Design review of a nanobody against a Rap1a immunity protein domain

The surface this nanobody covers is mostly helical, with loop residues along its edge, and it mixes nonpolar side chains with serines and charged groups. It belongs to a Rap1a immunity protein domain-containing protein from Betaproteobacteria. Every structure and binding outcome here comes from prediction, and none from measurement.

The target sequence is: MYMNVRRFMLILCVFAAGIAPSHAEQIQKQFITSQEVREWSMSSDADIRNKFSGFVLGIHDAFNELFFCTQSSVSGLDIELTARAYLSANSQLRHKSGADVIRQSLSDAYKCGKR

The starting nanobody is: EVQLVESGGGVVQPGGSLRLSCAASGFTFRNYAMYWYRQAAGIERELIASILRNGVKYYVKSVKGRFTISRDNSENTMYLQMNSLRAEDTGLYYCAKASLDSSSDLSLGSDFFDYWGQGTLVTVSS

Here is the predicted structure of the unmutated complex.
Amino acid sequence: MYMNVRRFMLILCVFAAGIAPSHAEQIQKQFITSQEVREWSMSSDADIRNKFSGFVLGIHDAFNELFFCTQSSVSGLDIELTARAYLSANSQLRHKSGADVIRQSLSDAYKCGKR
Amino acid sequence: EVQLVESGGGVVQPGGSLRLSCAASGFTFRNYAMYWYRQAAGIERELIASILRNGVKYYVKSVKGRFTISRDNSENTMYLQMNSLRAEDTGLYYCAKASLDSSSDLSLGSDFFDYWGQGTLVTVSS
């Protein structure tokens, strides 16, 4: 119920104008922006490009089978290029969490199908 | 020797359609991500569409819903179907290839640098 599903939990909120039970917005401490991840992938410095790769593959390994499903034929480079292409196509997301944007790119590309 | 040869550009009226082709040679086409870039006069070249080796596709907001990228690995050819063309779509359209073979496990710090063709001109007359 992160995004927008709080609408049905307005039970008492409807009766108390301006007083809703707080769905505590998760206090999400975030260190890395989408812009920063994109810039890493475009760097002329190989150590910085390796930071991009490690970050993206770390997100893949953390959330695979939870938010997306990569088949055995999908290489690590496929994942890196998926993330890079998504970041390039979605520069309007530059201010958002890098981890969230990367996870979304993989969710869009690698659906879990019937499972 | 990587070669990318674009074709299919031309003059069309607003609302019209064009299909661009990119004939590729000199590399194992099926293994590489491919891209379309566009350059309008006085503007830097912009990425407009991407297609990965596994068929995953991305579009910038200004073309999403109007343009369709596709590839035919048996013909070593990438396509861009452009519908509902607008005057702002006028420009030089470039086919581009990712630098890395996507069948590799990891980039390992390699440059993601793209290779470009010579471009094909699209003019949407208003």

Residues are numbered sequentially along each chain, without an antibody numbering scheme. Each step mutates the template, meaning the best binder so far. At the start, the binder meets the target through two of its loops, CDR2 and CDR3.

Step 1 is Leu52→Tyr + Ser104→Asn. In CDR2, Leu52 rests against target Leu81 and Thr82, and in CDR3 the backbone of Ser104 hydrogen-bonds to target Ser75. The variant is predicted to bind far less tightly than the template and is dropped. It cannot be placed reliably on the target. Tyrosine may be too large for the leucine's seat, but the two mutations cannot be judged separately.

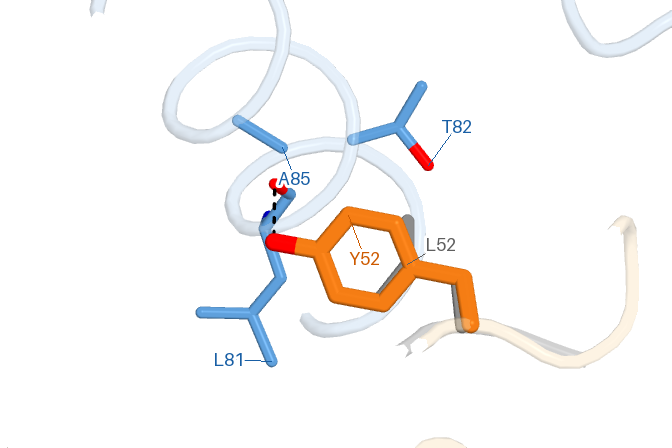
Leu52→Tyr near target Leu81, Thr82 and Ala85, with the old binder overlaid on the new pose, the old side chain gray, the new one orange and target residues blue. The close-ups each come from a single predicted structure, whose polar contacts are dashed; the text counts only contacts that most of the models share.

Step 2 alters the binder by Ser107→Phe, at a CDR3 serine that hydrogen-bonds to target Ser53 and Glu80. The modelled grip is thereby greatly loosened, and the template stays. No dependable binding geometry emerges. Phenylalanine has no hydroxyl to offer these polar partners, and its ring probably crowds them.

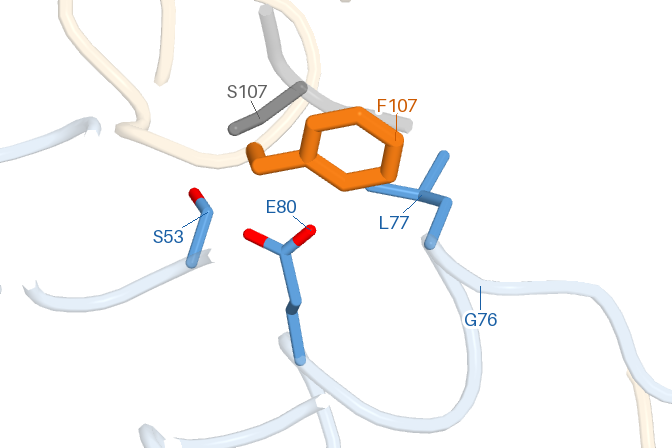
Ser107→Phe with target Ser53, Gly76, Leu77 and Glu80.

Step 3 is Ser102→Gly + Ser103→Gly in CDR3. The backbone of Ser102 hydrogen-bonds to target Ser75, which Ser103 only grazes. Against the template, the pair likely loses heavily on predicted binding, and the binder's position becomes uncertain. Glycine can make the same backbone bond, so the cost may lie in a loop too flexible to hold its shape.

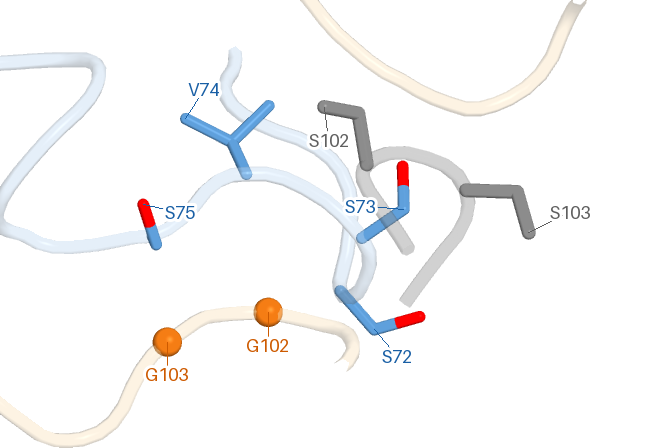
Ser102→Gly + Ser103→Gly beside target Ser72 through Ser75, with the old binder overlaid on the new pose.

Step 4, Leu106→Gly, removes a CDR3 side chain that lies against target Leu57. It seems that this mutation is highly unfavorable to computed binding, and it is not kept. The variant finds no convincing placement. Lost nonpolar contact and a looser backbone are both plausible causes.

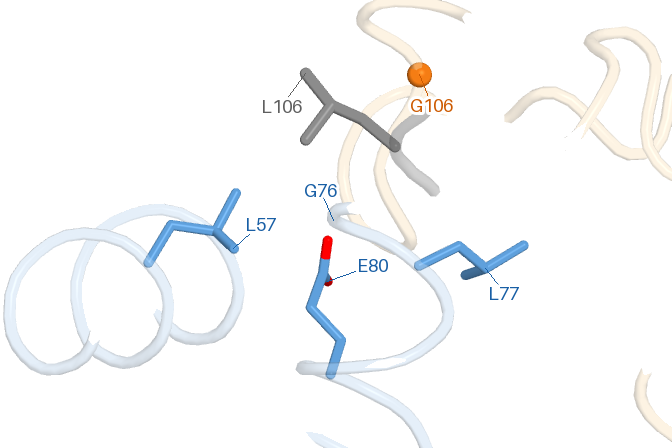
Leu106→Gly with target Leu57, Gly76, Leu77 and Glu80.

Step 5 is Ser104→Trp + Gly109→Thr. Both CDR3 residues hydrogen-bond through their backbones, Ser104 to target Ser75 and Gly109 to target Arg49 and Asn50. The bottom line is much poorer predicted binding, so the template stands. There is no trustworthy complex to inspect, though either larger side chain could disturb the loop shape that presents those backbone groups.

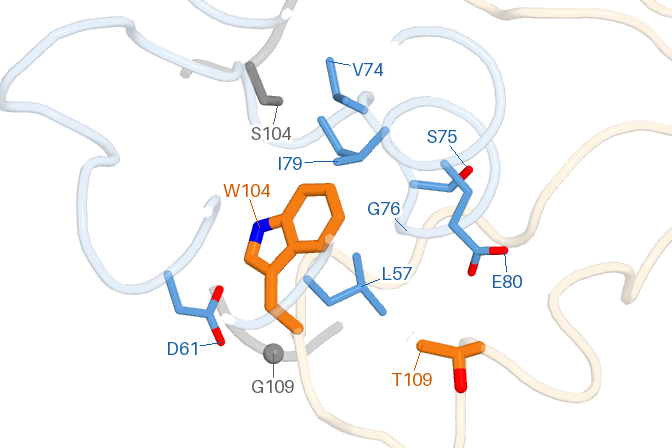
Ser104→Trp + Gly109→Thr near target Leu57, Asp61, Ser75 and Glu80, with the old binder overlaid on the new pose.

Step 6 is Asn54→Leu, at a CDR2 asparagine that hydrogen-bonds to target Tyr110. Predicted affinity stands far above that of the template, and the variant takes its place. Leu54 gives up the hydrogen bond and settles against target Val74. Covering that nonpolar side chain probably pays better than a polar bond that must compete with water. Elsewhere, binder Arg53 loses its packing against target Asp78, binder Asp105 its backbone bond to target Leu77, and binder Leu106 its contact with target Leu57, so these contacts appear dispensable.

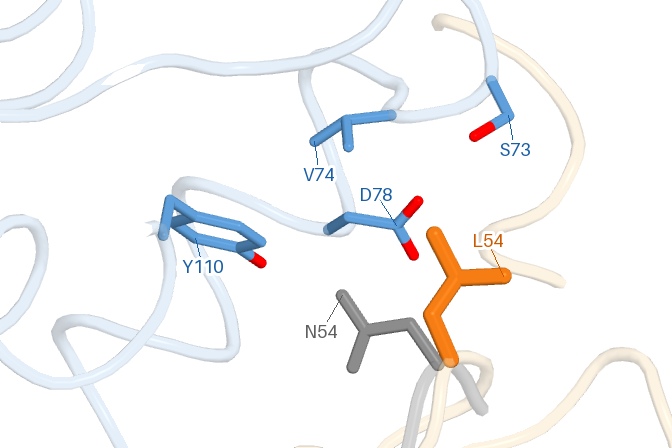
Asn54→Leu with target Ser73, Val74, Asp78 and Tyr110.

Step 7 is Ala33→Gly in CDR1, where the alanine just brushes target Leu81. The resulting complex is predicted to be less tight than the template's, and alanine stays. Gly33 makes no lasting contact with the target. The methyl group may fill a little space at the interface or help steady its own loop.

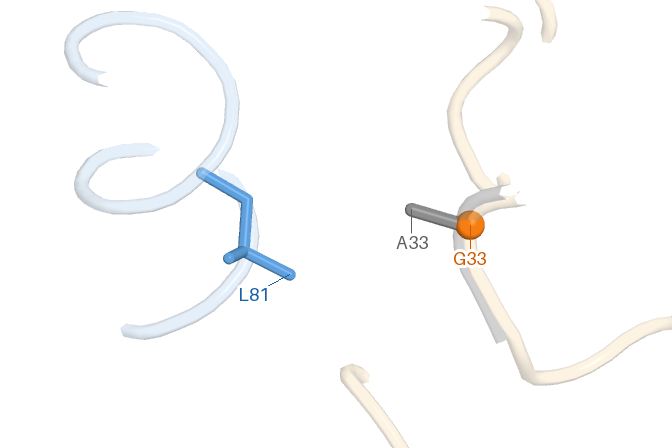
Ala33→Gly with target Leu81.

Step 8 alters the binder by Val56→Ile + Ser107→Thr. Val56 in CDR2 sits against target Ala109 and Tyr110, while Ser107 now only skims target Ser53, Leu57 and Glu80. The modelled grip tightens, and both mutations enter the template. Ile56 keeps the valine's partners, and Thr107 lightly meets target Asn50, Ser53, Leu77 and Glu80. Binder Tyr35 gains a hydrogen bond to target Arg84, and binder Leu108 gains contact with target Ser41 and a backbone bond to target Arg49. In exchange, binder Tyr58 loses contacts with target Thr82 and Ser105, and binder Ser110 its backbone bond to target Arg49. Each mutation adds a carbon while preserving the residue's character, which may improve the fit, but neither can be credited alone.

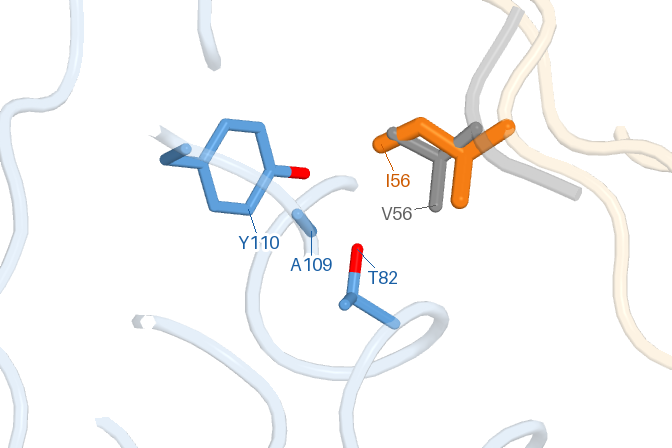
Val56→Ile with target Thr82, Ala109 and Tyr110.

Step 9 is Ala98→Leu + Asp105→Gly, at CDR3 positions that have no consistent target contact in the template. The pair likely wins on predicted binding and is carried forward. Leu98 just reaches target Leu81 and Arg84, while Gly105 remains unengaged. Binder Ser110 recovers its backbone bond to target Arg49, but binder Tyr35 and Leu108 lose contacts with target Arg84, and binder Ser102 with target Leu77. The contacts do not clearly explain the gain. Leucine may fill spare room, or removing a negative charge may help near a surface bearing target Asp78 and Glu80.

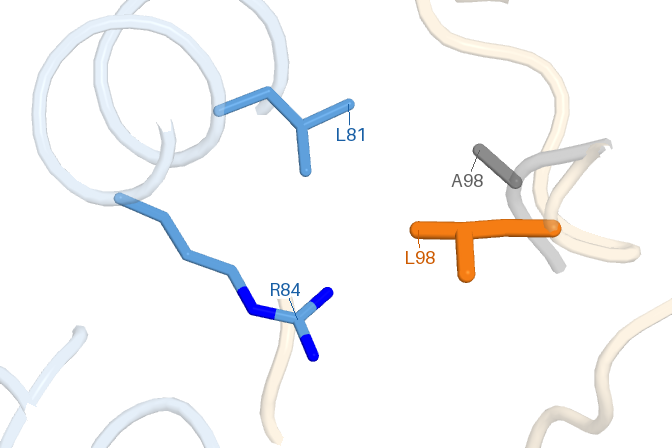
Ala98→Leu with target Leu81 and Arg84.

Step 10 is Ser103→Gly + Leu108→Ile in CDR3. Ser103 grazes target Ser75, whereas Leu108 leans on target Ser41 and Phe52 and bonds through its backbone to target Arg49 and Glu80. Placed in the template, the pair seems strongly unfavorable to predicted binding and is dropped. Ile108 has no stable contact, Gly103 brushes target Arg49, and the binder shifts. Its Leu52, Leu54 and Leu100 leave target Leu81, Val74 and Leu77, while its Leu47, Leu100 and Asp101 find target Ser88, Met42 and Leu81. Isoleucine branches next to the backbone and may distort the loop, although the glycine could also contribute.

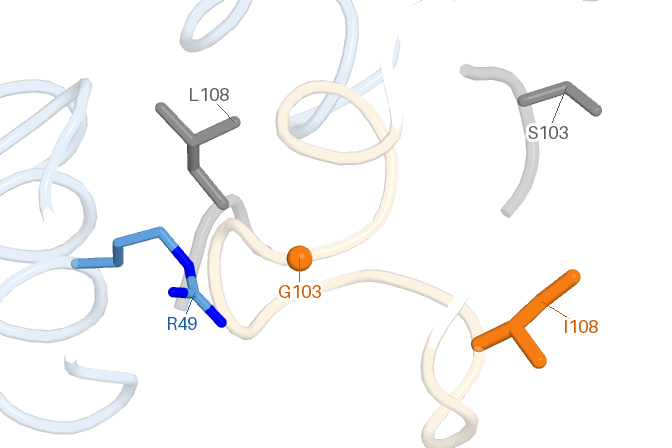
Leu108→Ile + Ser103→Gly with target Arg49, the old binder overlaid on the new pose.

Step 11 is Leu108→Asn + Phe112→Gln, replacing the leucine beside target Ser41 and Phe52 and a CDR3 ring that lies against target Arg49. The bottom line is far poorer computed binding, and the template is unchanged. Neither amide holds on to the target, and the binder again moves, losing its contacts from Leu54, Leu100 and Ser102 to target Val74, Leu77 and Ser75. Binder Leu100 instead meets target Met42 and Arg84, and binder Asp101 meets target Leu81. This end of CDR3 probably needs nonpolar bulk to stay anchored.

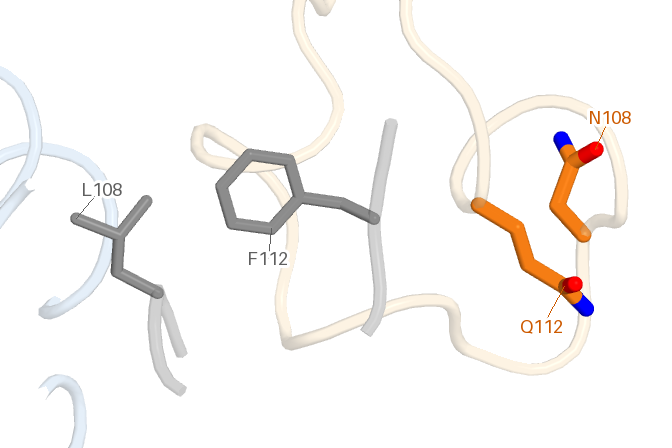
Leu108→Asn + Phe112→Gln, with the old binder overlaid on the new pose and no target residue near enough to draw.

Step 12 is Ser104→Asn + Leu108→Tyr. Ser104 lightly touches target Ser75 and Leu77, and Leu108 has its seat at target Ser41 and Phe52. Expected affinity falls below that of the template, which is retained. Asn104 makes no persistent contact, and Tyr108 lies against target Ser53 without the leucine's backbone bonds. Binder Ser102 gains contact with target Leu77, while binder Tyr58 leaves target Ala89. The tyrosine ring may not fit where leucine did, though this step does not isolate it.

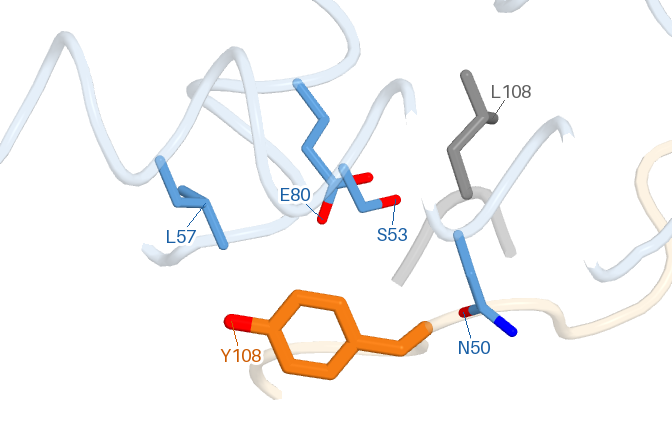
Leu108→Tyr near target Asn50, Ser53, Leu57 and Glu80, with the old binder overlaid on the new pose.

Step 13 is Ser104→Asn + Gly109→Trp. Ser104 skims target Ser75 and Leu77, and Gly109 skims target Ala46, Arg49, Asn50 and Ser53. The variant is predicted to bind less tightly than the template and is set aside. Asn104 keeps the serine's light contacts. Trp109 presses against target Arg49, Phe52, Leu77 and Glu80, with hydrogen bonds to that arginine and glutamate. Binder Ser102 and Phe112 gain contact with target Leu77 and Arg84, respectively, but binder Leu108 loses its backbone bond to target Glu80. The added contacts do not account for the outcome; fitting the large ring may strain the loop.

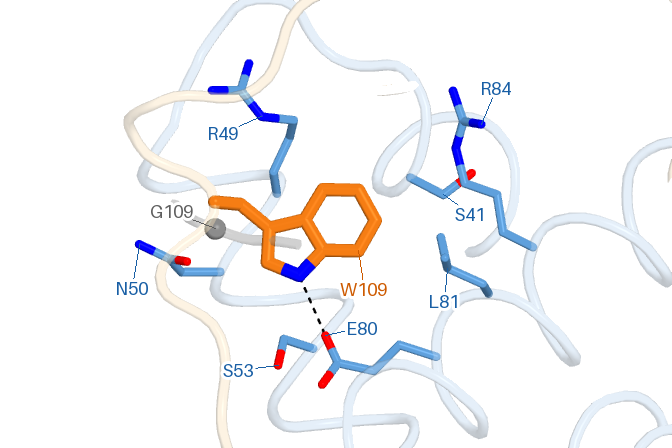
Gly109→Trp among target Ser41, Arg49, Asn50, Ser53, Glu80, Leu81 and Arg84.

Step 14 alters the binder by Leu52→Phe, at the CDR2 leucine resting on target Leu81 and Thr82. The modelled grip loosens sharply, so leucine stays. Phe52 still meets target Leu81 but trades target Thr82 for Ala85. Together with the tyrosine in step 1, this suggests that a flat, rigid ring suits this helical surface less well than a compact aliphatic side chain.

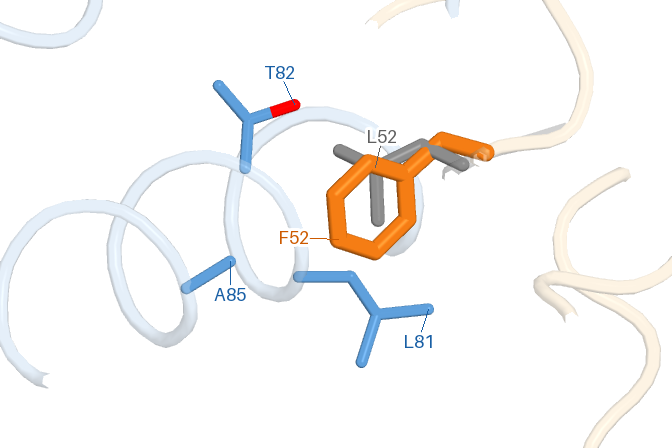
Leu52→Phe with target Leu81, Thr82 and Ala85.

Step 15 is Leu108→Tyr alone, replacing the residue that contacts target Ser41, Phe52, Arg49 and Glu80. Against the template, it likely loses on predicted binding and is not adopted. Tyr108 only brushes target Asn50, and binder Ser110 loses its backbone bond to target Arg49. The tyrosine is thus enough to produce a loss like that of step 12, probably because it vacates the leucine's seat and unsettles the neighboring backbone.

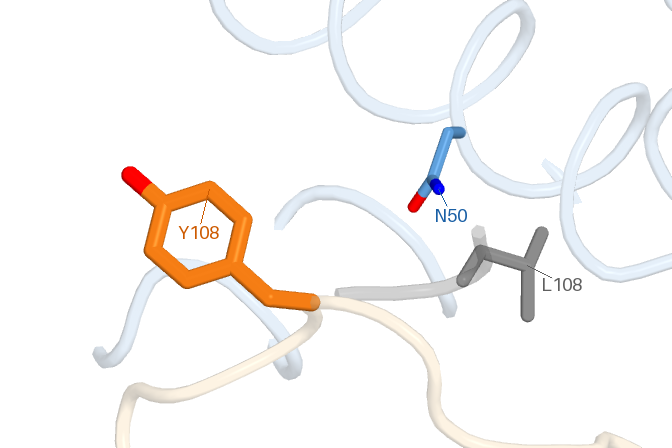
Leu108→Tyr with target Asn50, the old binder overlaid on the new pose.

Step 16, Ile56→Val + Leu98→Ala, restores two starting residues. Ile56 lies against target Ala109 and Tyr110, and Leu98 grazes target Leu81 and Arg84. The reversal seems very unfavorable to computed binding, and the template holds. Val56 keeps the same partners, while Ala98 no longer engages the target. Binder Tyr58 trades target Ala89 for Thr82, binder Ser110 loses its bond to target Arg49, and binder Ser102 and Leu108 regain target Leu77 and Arg84. The larger side chains may fill the interface more snugly, though their shares are unresolved.

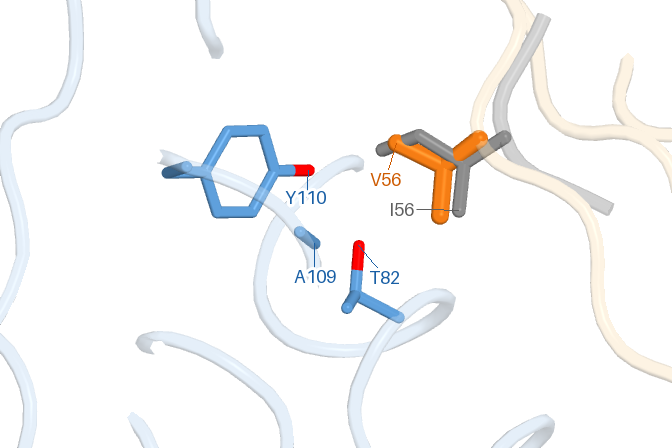
Ile56→Val with target Thr82, Ala109 and Tyr110.

Step 17 is Leu98→Ala + Thr107→Ser. Both old residues make only light contact, Leu98 with target Leu81 and Arg84, and Thr107 with target Asn50, Ser53, Leu77 and Glu80. Predicted affinity stands below that of the template, which is kept. Ser107 has the threonine's neighbors, Ala98 disengages, and binder Ser102 and Leu108 again pick up target Leu77 and Arg84. This step and the previous one share Leu98→Ala, which hints that the leucine is useful. The milder loss here suggests that Ile56 matters more than Thr107.

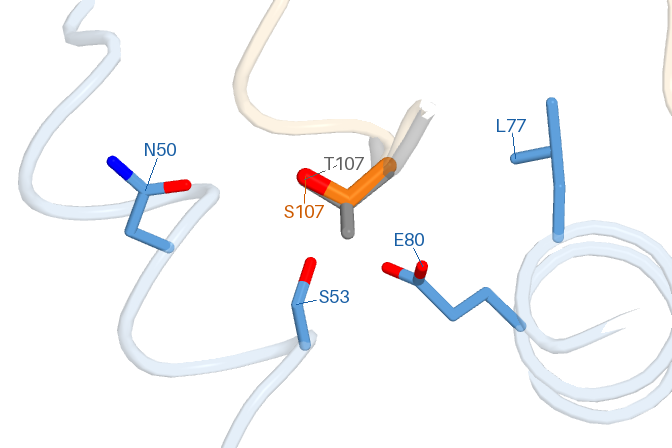
Thr107→Ser with target Asn50, Ser53, Leu77 and Glu80.

Step 18 is Ser50→Arg + Tyr59→Trp in CDR2, where Ser50 just reaches target Ala85 and Tyr59 just reaches target Ala89. The complex is predicted to be far less tight than the template's, and the pair is dropped. With no reliable placement, the cause is uncertain. Added bulk facing these small alanines, or the arginine's charge, may keep the binder from lying close to the helix.

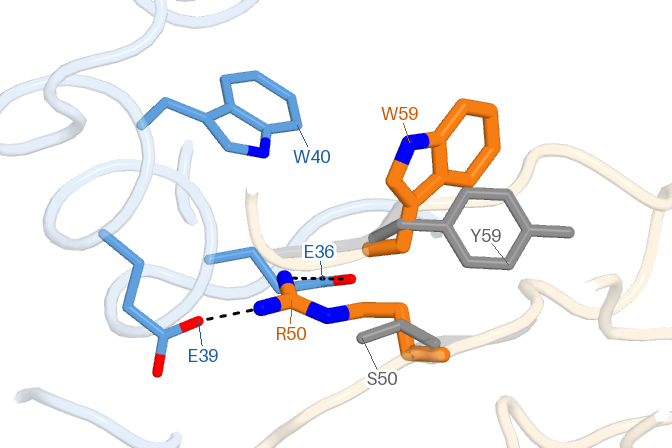
Ser50→Arg + Tyr59→Trp near target Glu36, Glu39 and Trp40, with the old binder overlaid on the new pose.

The best design overall is the template from step 9, carrying Asn54→Leu + Val56→Ile + Ala98→Leu + Asp105→Gly + Ser107→Thr. It is predicted to bind far better than the starting nanobody, and its interface is modelled with confidence.

Its sequence is: EVQLVESGGGVVQPGGSLRLSCAASGFTFRNYAMYWYRQAAGIERELIASILRLGIKYYVKSVKGRFTISRDNSENTMYLQMNSLRAEDTGLYYCAKLSLDSSSGLTLGSDFFDYWGQGTLVTVSS

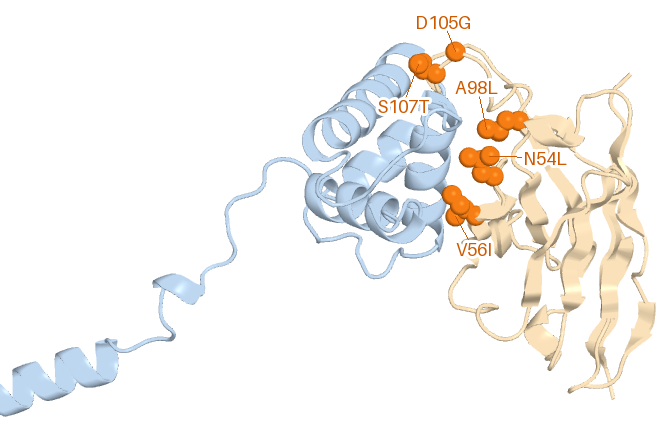
The whole final complex, with the target pale blue, the binder pale orange and the side chains that differ from the start as orange spheres.

In CDR2, the predictions favor aliphatic side chains of closely matched size: Leu52 on target Leu81 and Thr82, Leu54 on target Val74, and Ile56 on target Ala109 and Tyr110. Leucine at 54 is the only gain traced to a single mutation. Alongside these, binder Arg53 forms a salt bridge with target Asp78 and a hydrogen bond to the backbone of target Ser73, and binder Tyr58 covers target Ala85, Tyr86 and Ala89, though neither position is tested by mutation.

In CDR3, the predictions favor Leu108 against target Ser41 and Phe52, accompanied by Leu100 on target Leu77 and Phe112 on target Arg49. They also favor a loop shape that lets the backbone at binder positions 102, 108 and 110 bond to target Ser75, Glu80 and Arg49. A small hydroxyl side chain suits position 107, Leu106 and Gly109 are best retained, and Leu98 and Gly105 are supported as a pair.

The predictions disfavor aromatic rings at binder positions 52, 107 and 108, and glycine at 33 or 106. On the weaker evidence of paired mutations, they also disfavor glycine at 102 and 103, isoleucine at 108, amides at 108 and 112, and larger residues at 50, 59, 104 and 109. Modest nonpolar additions that preserve the binder's position are expected to serve this surface better than large rings, even rings that touch more of it.